Mutating a Nanobody Against a Luciferase Domain-Containing Protein

The target is a luciferase domain-containing protein from Actinomycetes, possibly a single domain of it: MSKSLRDALAGLDGVVEARSAFKDETAYWVNGKEIAHFEGERAIDIRLTRAGIRDRRQELRADPRVRLRPTASDWLTVEFAAADEEFVVALVEAAAAVHRAPTGTIAEPPPTGSDLARRRRFH

The starting nanobody, numbered sequentially along its chain: QVQLQESGGGLVQPGGSLRLSCAASGTISIGSLRGWYRQAPGKERELVASIWGSGSTYYAESVEGRFTISRDNVKNTLYLQMNSLKPEDTAMYYCRDFLSGSWGQGTQVTVSS

Predicted structure:
Amino acid sequence: MSKSLRDALAGLDGVVEARSAFKDETAYWVNGKEIAHFEGERAIDIRLTRAGIRDRRQELRADPRVRLRPTASDWLTVEFAAADEEFVVALVEAAAAVHRAPTGTIAEPPPTGSDLARRRRFH
Amino acid sequence: QVQLQESGGGLVQPGGSLRLSCAASGTISIGSLRGWYRQAPGKERELVASIWGSGSTYYAESVEGRFTISRDNVKNTLYLQMNSLKPEDTAMYYCRDFLSGSWGQGTQVTVSS
């Protein structure tokens, strides 16, 4: 089940699976920005951006699966069951769309090695 | 890009019913077309109902038990069945594509004797 979800996320346009800047695990990257990583088996952090969250705030607040940060953040958390996987994919796709490189340009790859160490951040 | 067109609004007496439709065109992910909003004159736009990919639904307290949201993924169409309509339901109704954030042009619902 989680393998199927991971495959769906990795298959989204412009998404690359690579090591997380926040955790000692893999994450999903678009155009050099980390946009999602799992928080254990049943939660995922998604970088929809402050603007994307604000723009969708009524729907996100109404969704019992969504946890918003107490202060403005690029990130939200989704707690999910197998039945919620389509929702997770939809939200990660929205995050990916915000971060994609313009059409006709080359997307920036995920950072590696010392570049990844220098980009470590809290969220 | 997503284009949205609402229809089915009109003038109806209190206690009556209407069925709104929102047809989506363009490239659409399944489950992206999912929310109905409304805006009455002088009021903020409010989420009325939402349906998520799992089939789970949300309804604003003011409409719960009277409105039913549904989706036809084959037709890329979102519906709002509105029963037991009240004057306070008078508003412009909009659908929204969650992923793109796109809005339709709206359809007017007027509940008046």

All structures and binding effects described here are computed predictions, not measurements.

1. The first design carries I30D in the binder's CDR1, where Ile30 only grazes the target's Glu86. It underperforms the starting sequence in silico, so that sequence remains the incumbent. No reliable pose emerges, but an aspartate beside a glutamate would plausibly be repelled.

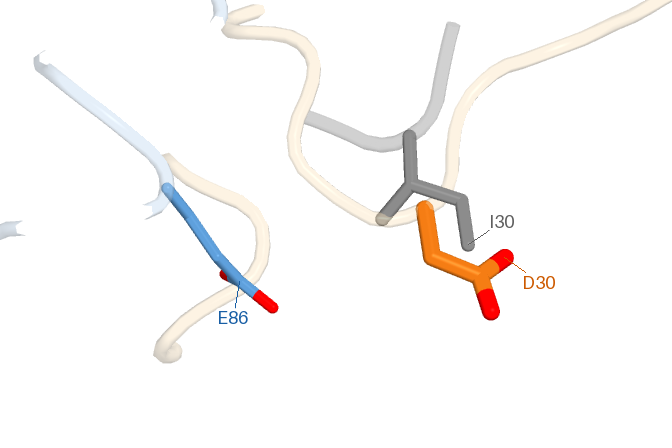
I30D near target Glu86, with the old side chain gray, the new one orange and target residues blue. Here and below, any dashes link polar atoms that lie close in one sampled model; the text counts only contacts that most of the models share.

2. S54H replaces a CDR2 serine that hydrogen-bonds to target Arg65, while G101D replaces a CDR3 glycine that brushes target Asp55 and Arg56. The pair is predicted to weaken binding greatly. The pose is uncertain, and either a lost hydrogen bond or a new negative charge near Asp55 could be responsible.

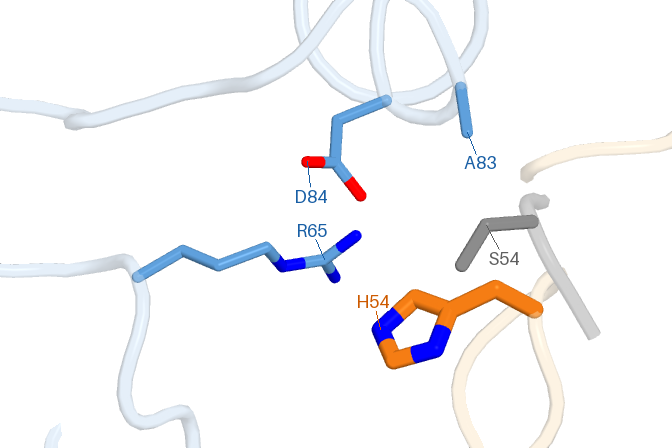
S54H with target Arg65, Ala83 and Asp84.

3. I30L alters the light contact with target Glu86. It comes with F98V in CDR3, where Phe98 packs against target Arg56, Glu59 and Leu60 and makes a backbone hydrogen bond to Arg56. This design is inferior by the score and lacks a dependable pose. Valine may be too small to replace the ring, although the two mutations are not separated.

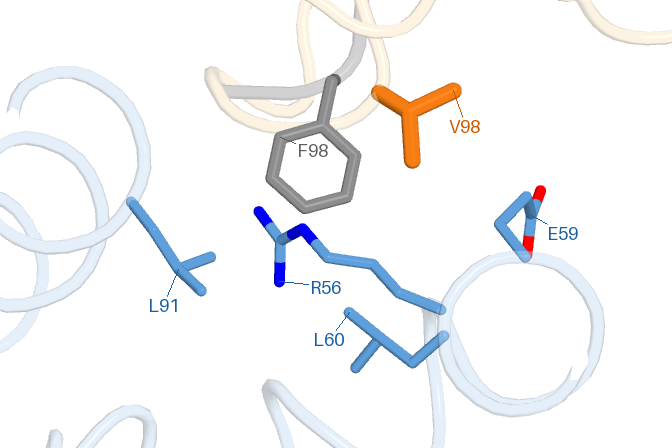
F98V with target Arg56, Glu59, Leu60 and Leu91.

4. L99F and G101L both enlarge CDR3 residues. Leu99 rests on target Ala90 and Ala94 and shares a backbone hydrogen bond with target Arg56, while Gly101 has only its faint contacts. The combination underperforms in silico. With no trustworthy pose, the contacts offer no explanation.

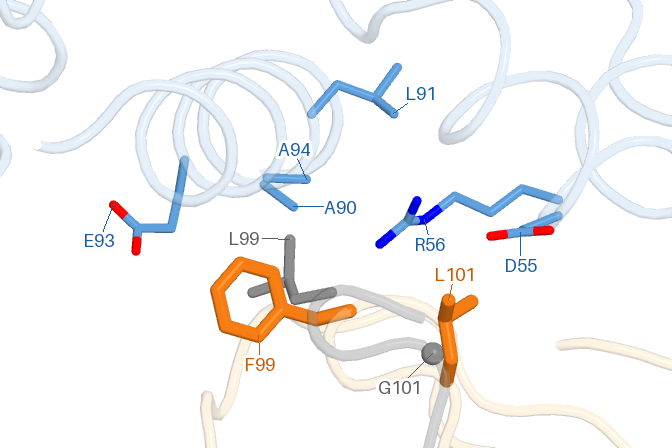
L99F and G101L with target Asp55, Arg56, Ala90, Leu91 and Ala94.

5. L99F is now paired with W52I, which removes a CDR2 tryptophan lying against target Asp63 and Arg65. The design is superior by the score and becomes the incumbent. Ile52 contacts target Ala62, Asp63 and Pro64, and the binder's Ser50 gains a hydrogen bond to target Glu59. Phe99 keeps the backbone bond and meets target Phe87, Ala90 and Leu91. That nonpolar helical patch should suit an aromatic ring, but since L99F also appears in design 4, it cannot take the credit alone.

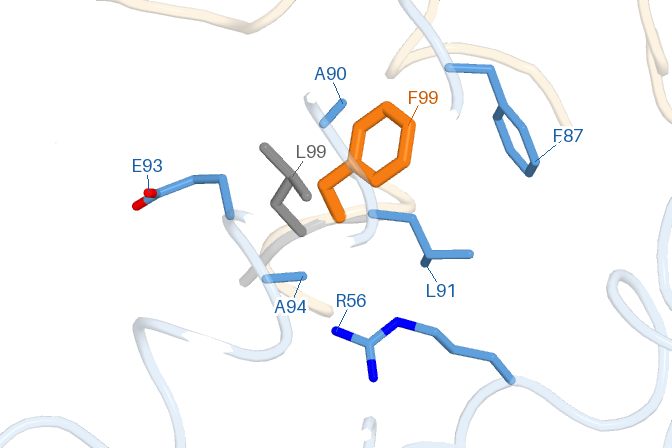
L99F with target Arg56, Phe87, Ala90 and Leu91.

6. S50H changes the CDR2 serine now bonded to target Glu59, and F99W enlarges the ring on the Phe87 patch. Predicted binding weakens sharply, and the model cannot place the binder with confidence. Either larger side chain might crowd its site.

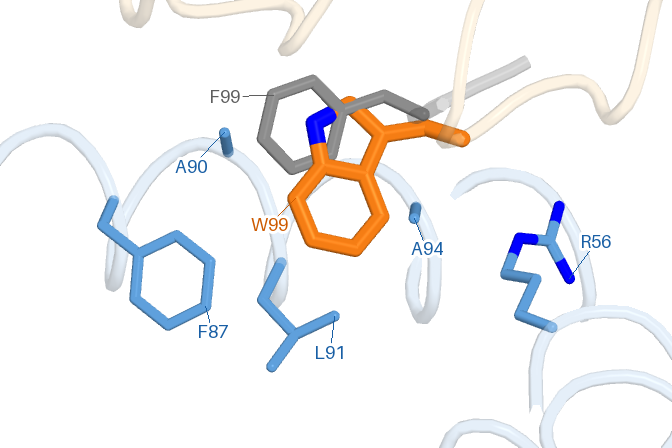
F99W with target Phe87, Ala90, Leu91 and Ala94.

7. R34Y removes a CDR1 positive charge close to the like-charged target Arg65. Alongside it, Y58D replaces a CDR2 tyrosine packed on target Ala62. The result is far inferior by the score, with no settled pose. Any relief of repulsion may be outweighed by the loss of the ring at 58.

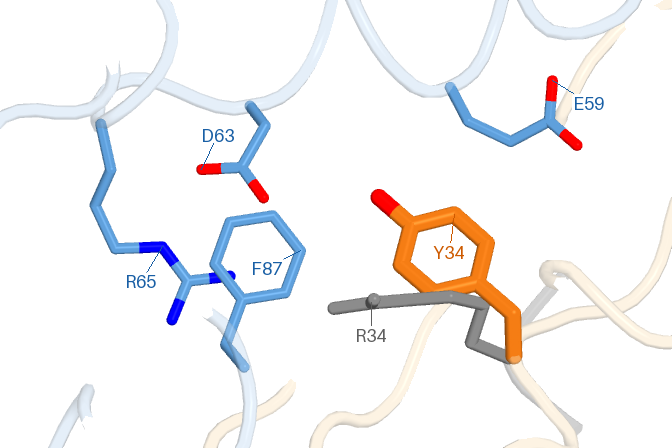
R34Y with target Glu59, Asp63, Arg65 and Phe87.

8. Two CDR3 mutations, R96H and S100P, come next. Arg96 forms a salt bridge with target Asp55 and hydrogen-bonds to its backbone, whereas Ser100 scarcely reaches target Arg56. The design underperforms badly in silico and yields no credible pose. Histidine, shorter and mostly neutral, would struggle to keep the bridge, and proline could distort the loop.

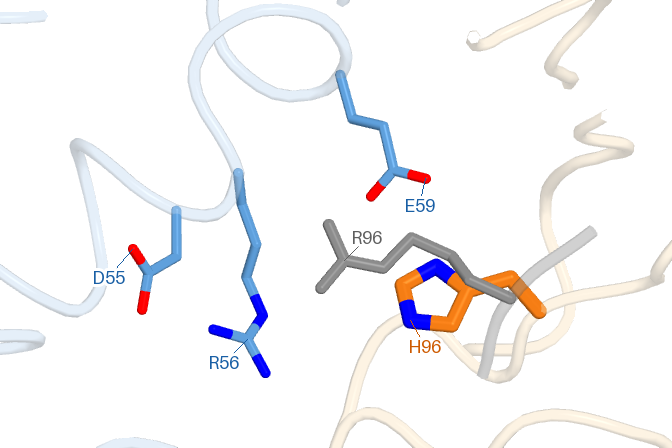
R96H with target Asp55, Arg56 and Glu59.

9. Y58D is made alone, taking the tyrosine ring off target Ala62. It is predicted to weaken binding greatly. Asp58 hardly reaches Ala62, and the binder also loses the packing of Ile52 on Ala62 and the bond from Ser50 to target Glu59. A short, charged side chain seems a poor cover for alanine's methyl group. This mutation could account for design 7, leaving the effect of R34Y unknown.

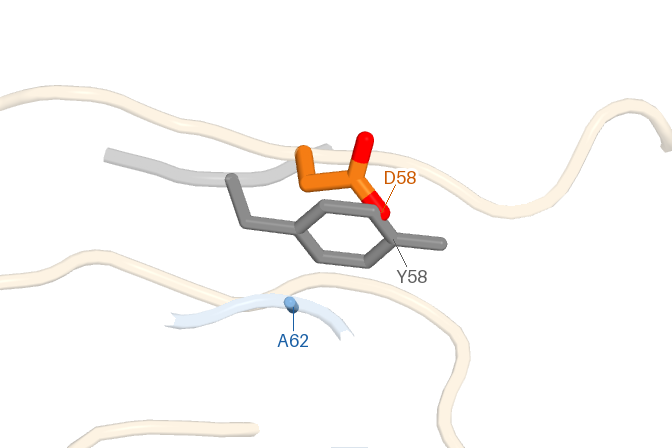
Y58D with target Ala62.

10. R96W exchanges the arginine paired with target Asp55 for tryptophan, and G101Y adds a ring at the glycine beside target Asp55 and Arg56. By the score, this design is far inferior. Its pose is unresolved, but lost charge pairing and added bulk are both plausible causes.

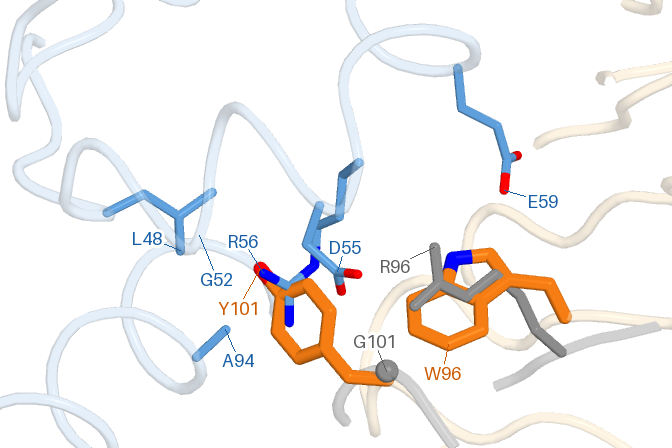
R96W and G101Y laid onto the incumbent's pose, with target Asp55, Arg56 and Glu59.

11. F98L removes the ring lying on target Arg56, Glu59 and Leu60, while S100D puts an acid at a position just touching Arg56. Together they underperform by a wide margin in silico, without a reliable pose. Leucine may fill the site less well than a flat ring, though the aspartate could also contribute.

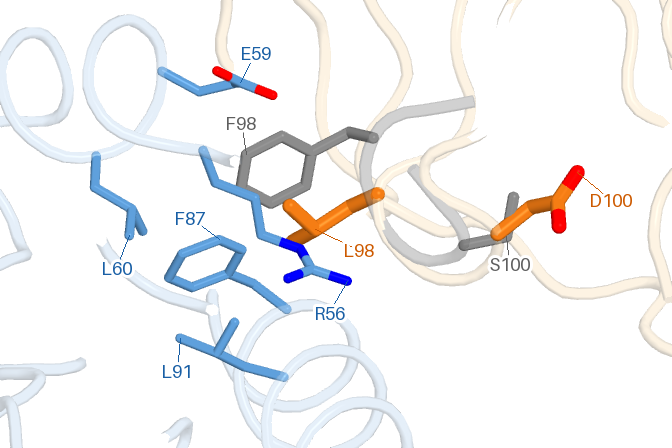
F98L and S100D with target Arg56, Glu59, Leu60 and Phe87.

12. F98Y adds only a hydroxyl to that same binder ring. Computed binding weakens greatly, and no convincing pose is found. The likely inference is that the site around target Leu60 has neither room nor a partner for a polar tip.

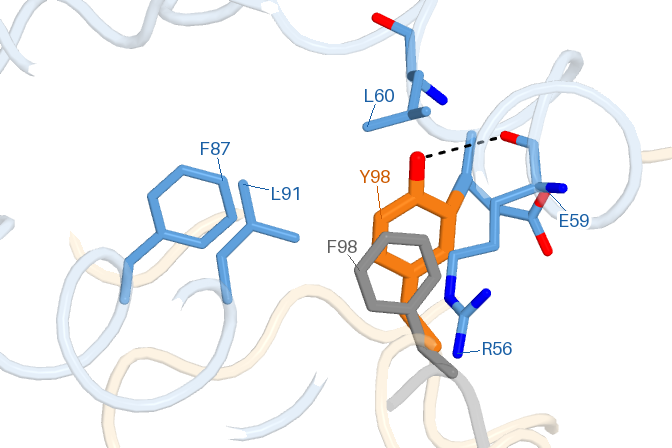
F98Y with target Arg56, Glu59, Leu60, Phe87 and Leu91.

13. I30F puts a ring where the binder's isoleucine skims target Glu86. The score is essentially unchanged, and the incumbent stays. Phe30 does pack against Glu86, but covering a charged surface residue apparently earns little.

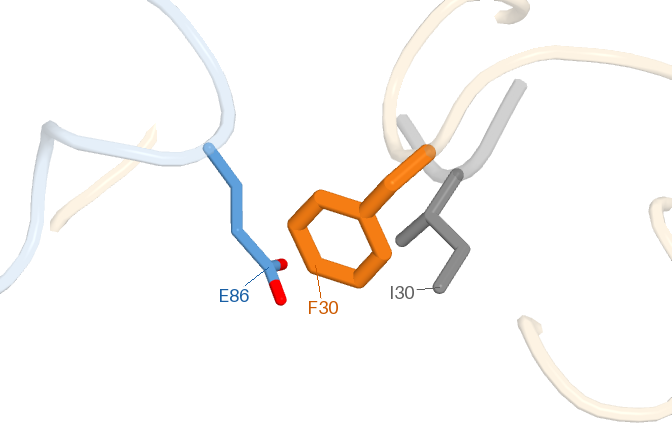
I30F with target Glu86.

14. S29T changes a CDR1 serine with no steady target contact, and G101L replaces the glycine at the edge of target Asp55 and Arg56. This design outperforms the incumbent in silico and succeeds it. Thr29 lightly touches target Ala90, and Leu101 packs on Asp55 and Arg56, although the binder loses the Ile52 contact with Ala62 and the Arg96 bridge to Asp55. The leucine's packing may help, but it is not isolated here. G101L and L99F also coexist in design 4, so their value seems to depend on the surrounding sequence.

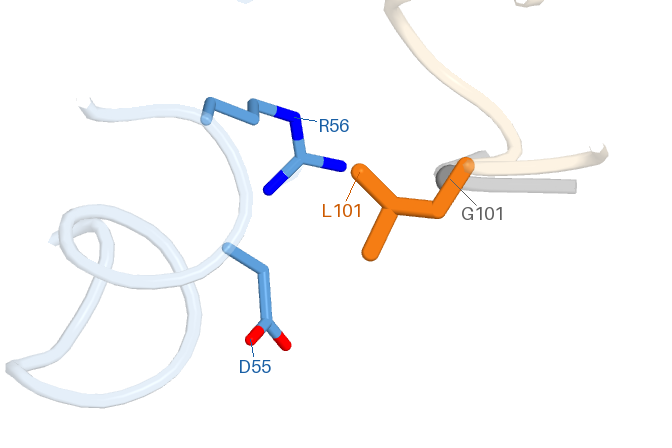
G101L with target Asp55 and Arg56.

15. Y58D is applied to the new incumbent, whose Tyr58 still rests on target Ala62. The design is far inferior by the score, and its pose cannot be trusted. As in design 9, the likely cost is trading a broad ring for a small charged group.

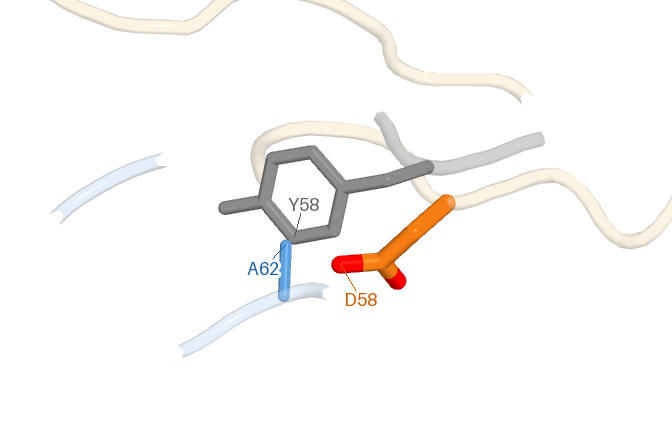
Y58D with target Ala62.

16. F98W enlarges the binder's ring against target Arg56, Glu59 and Leu60. The mutation is predicted to weaken binding severely and leaves the pose undetermined. Taken with F98Y, this suggests a snug site that needs phenylalanine's particular shape, not just any aromatic group.

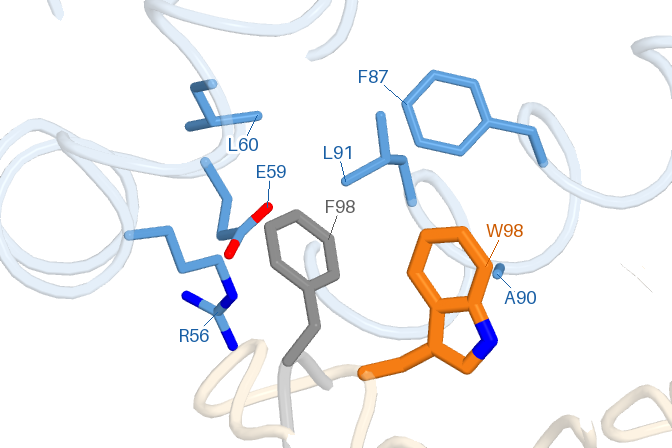
F98W with target Arg56, Glu59, Leu60, Phe87 and Leu91.

17. I52W and L101G restore two starting residues. Ile52 packs on target Asp63 and Pro64 and has a backbone hydrogen bond with Arg65, while Leu101 covers target Asp55 and Arg56. The double reversion underperforms heavily in silico. Trp52 spans target Ala62 through Arg65 and hydrogen-bonds to Asp63, and the binder's Arg96 regains its bridge to Asp55, but Gly101 only grazes Arg56. Added contacts evidently do not guarantee a better design. At least one of Ile52 and Leu101 matters, though the contacts do not show which.

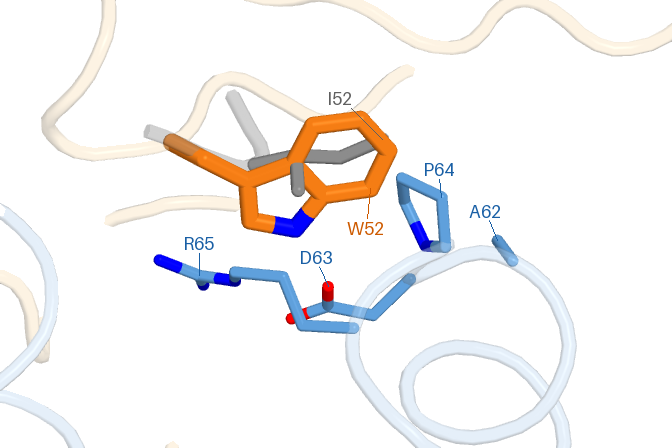
I52W with target Ala62, Asp63, Pro64 and Arg65.

18. Y58F removes the hydroxyl from the binder's ring on target Ala62. It is predicted to strengthen binding, and this design becomes the incumbent. Phe58 keeps the Ala62 contact, the binder's Ile30 now packs on target Glu86, and Ile52 shifts its packing from target Asp63 to Arg65. With Y58D in mind, the position appears to prefer a nonpolar ring.

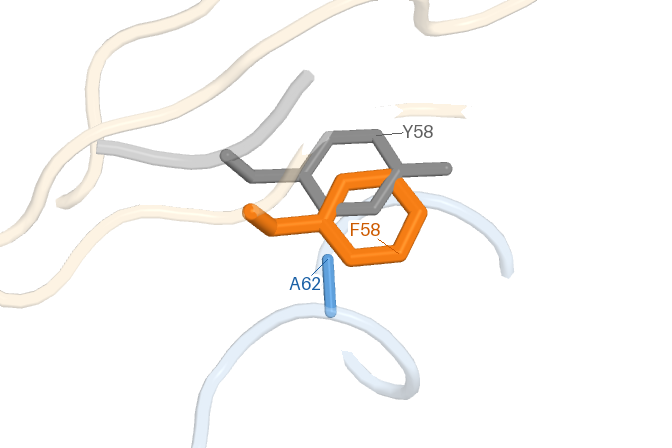
Y58F with target Ala62.

19. L33Y replaces a CDR1 leucine that makes no consistent target contact, and R96P removes an arginine that now forms a salt bridge with target Glu59. The design is far inferior by the score, with no dependable pose. Proline forfeits the charge and may bend the base of CDR3, though the tyrosine could share the blame.

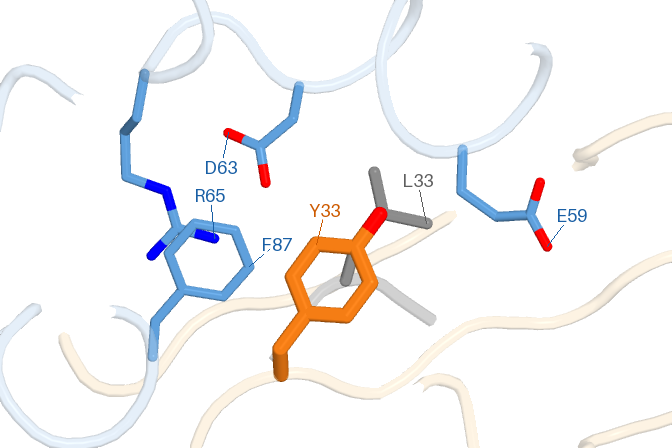
L33Y with target Glu59, Asp63, Arg65 and Phe87.

The best overall is design 18, which carries S29T, W52I, Y58F, L99F and G101L. It far outperforms the starting nanobody in silico, and its interface is predicted with moderate confidence.

Its sequence is: QVQLQESGGGLVQPGGSLRLSCAASGTITIGSLRGWYRQAPGKERELVASIIGSGSTFYAESVEGRFTISRDNVKNTLYLQMNSLKPEDTAMYYCRDFFSLSWGQGTQVTVSS

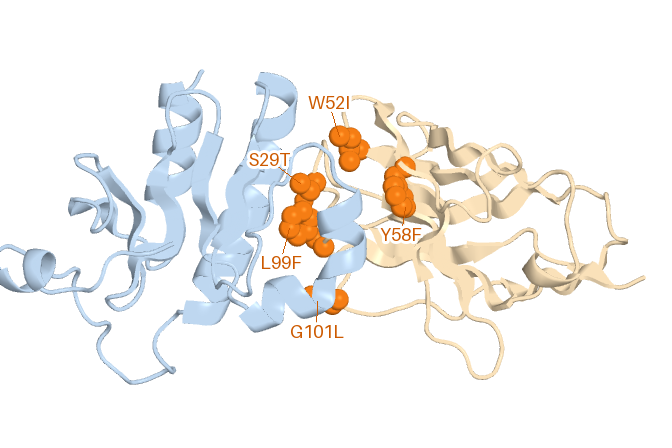
The final complex, with the target pale blue, the binder pale orange and side chains that differ from the start as orange spheres.

Against this target, the predictions favor three phenylalanines on helical surfaces: Phe98 against target Arg56, Glu59 and Leu60, Phe99 on target Phe87, Ala90 and Leu91, and Phe58 over target Ala62. Single mutations support the choices at 98 and 58. They also favor keeping Arg96 to pair with target Glu59 or Asp55, although it is only ever replaced alongside another mutation. Ile52, on the target's Pro64 and Arg65 loop, and Leu101 are favored as a pair. The binder's framework, never mutated here, completes the modelled interface: Tyr37 hydrogen-bonds to target Glu59, Arg45 and Leu47 make backbone hydrogen bonds with target Gln58, and Leu47 packs on both residues.

The predictions argue against aspartate at binder positions 30 and 58, and against a hydroxyl or a larger ring at 98. Less certainly, they disfavor smaller side chains at 98 and the loss of positive charge at 96.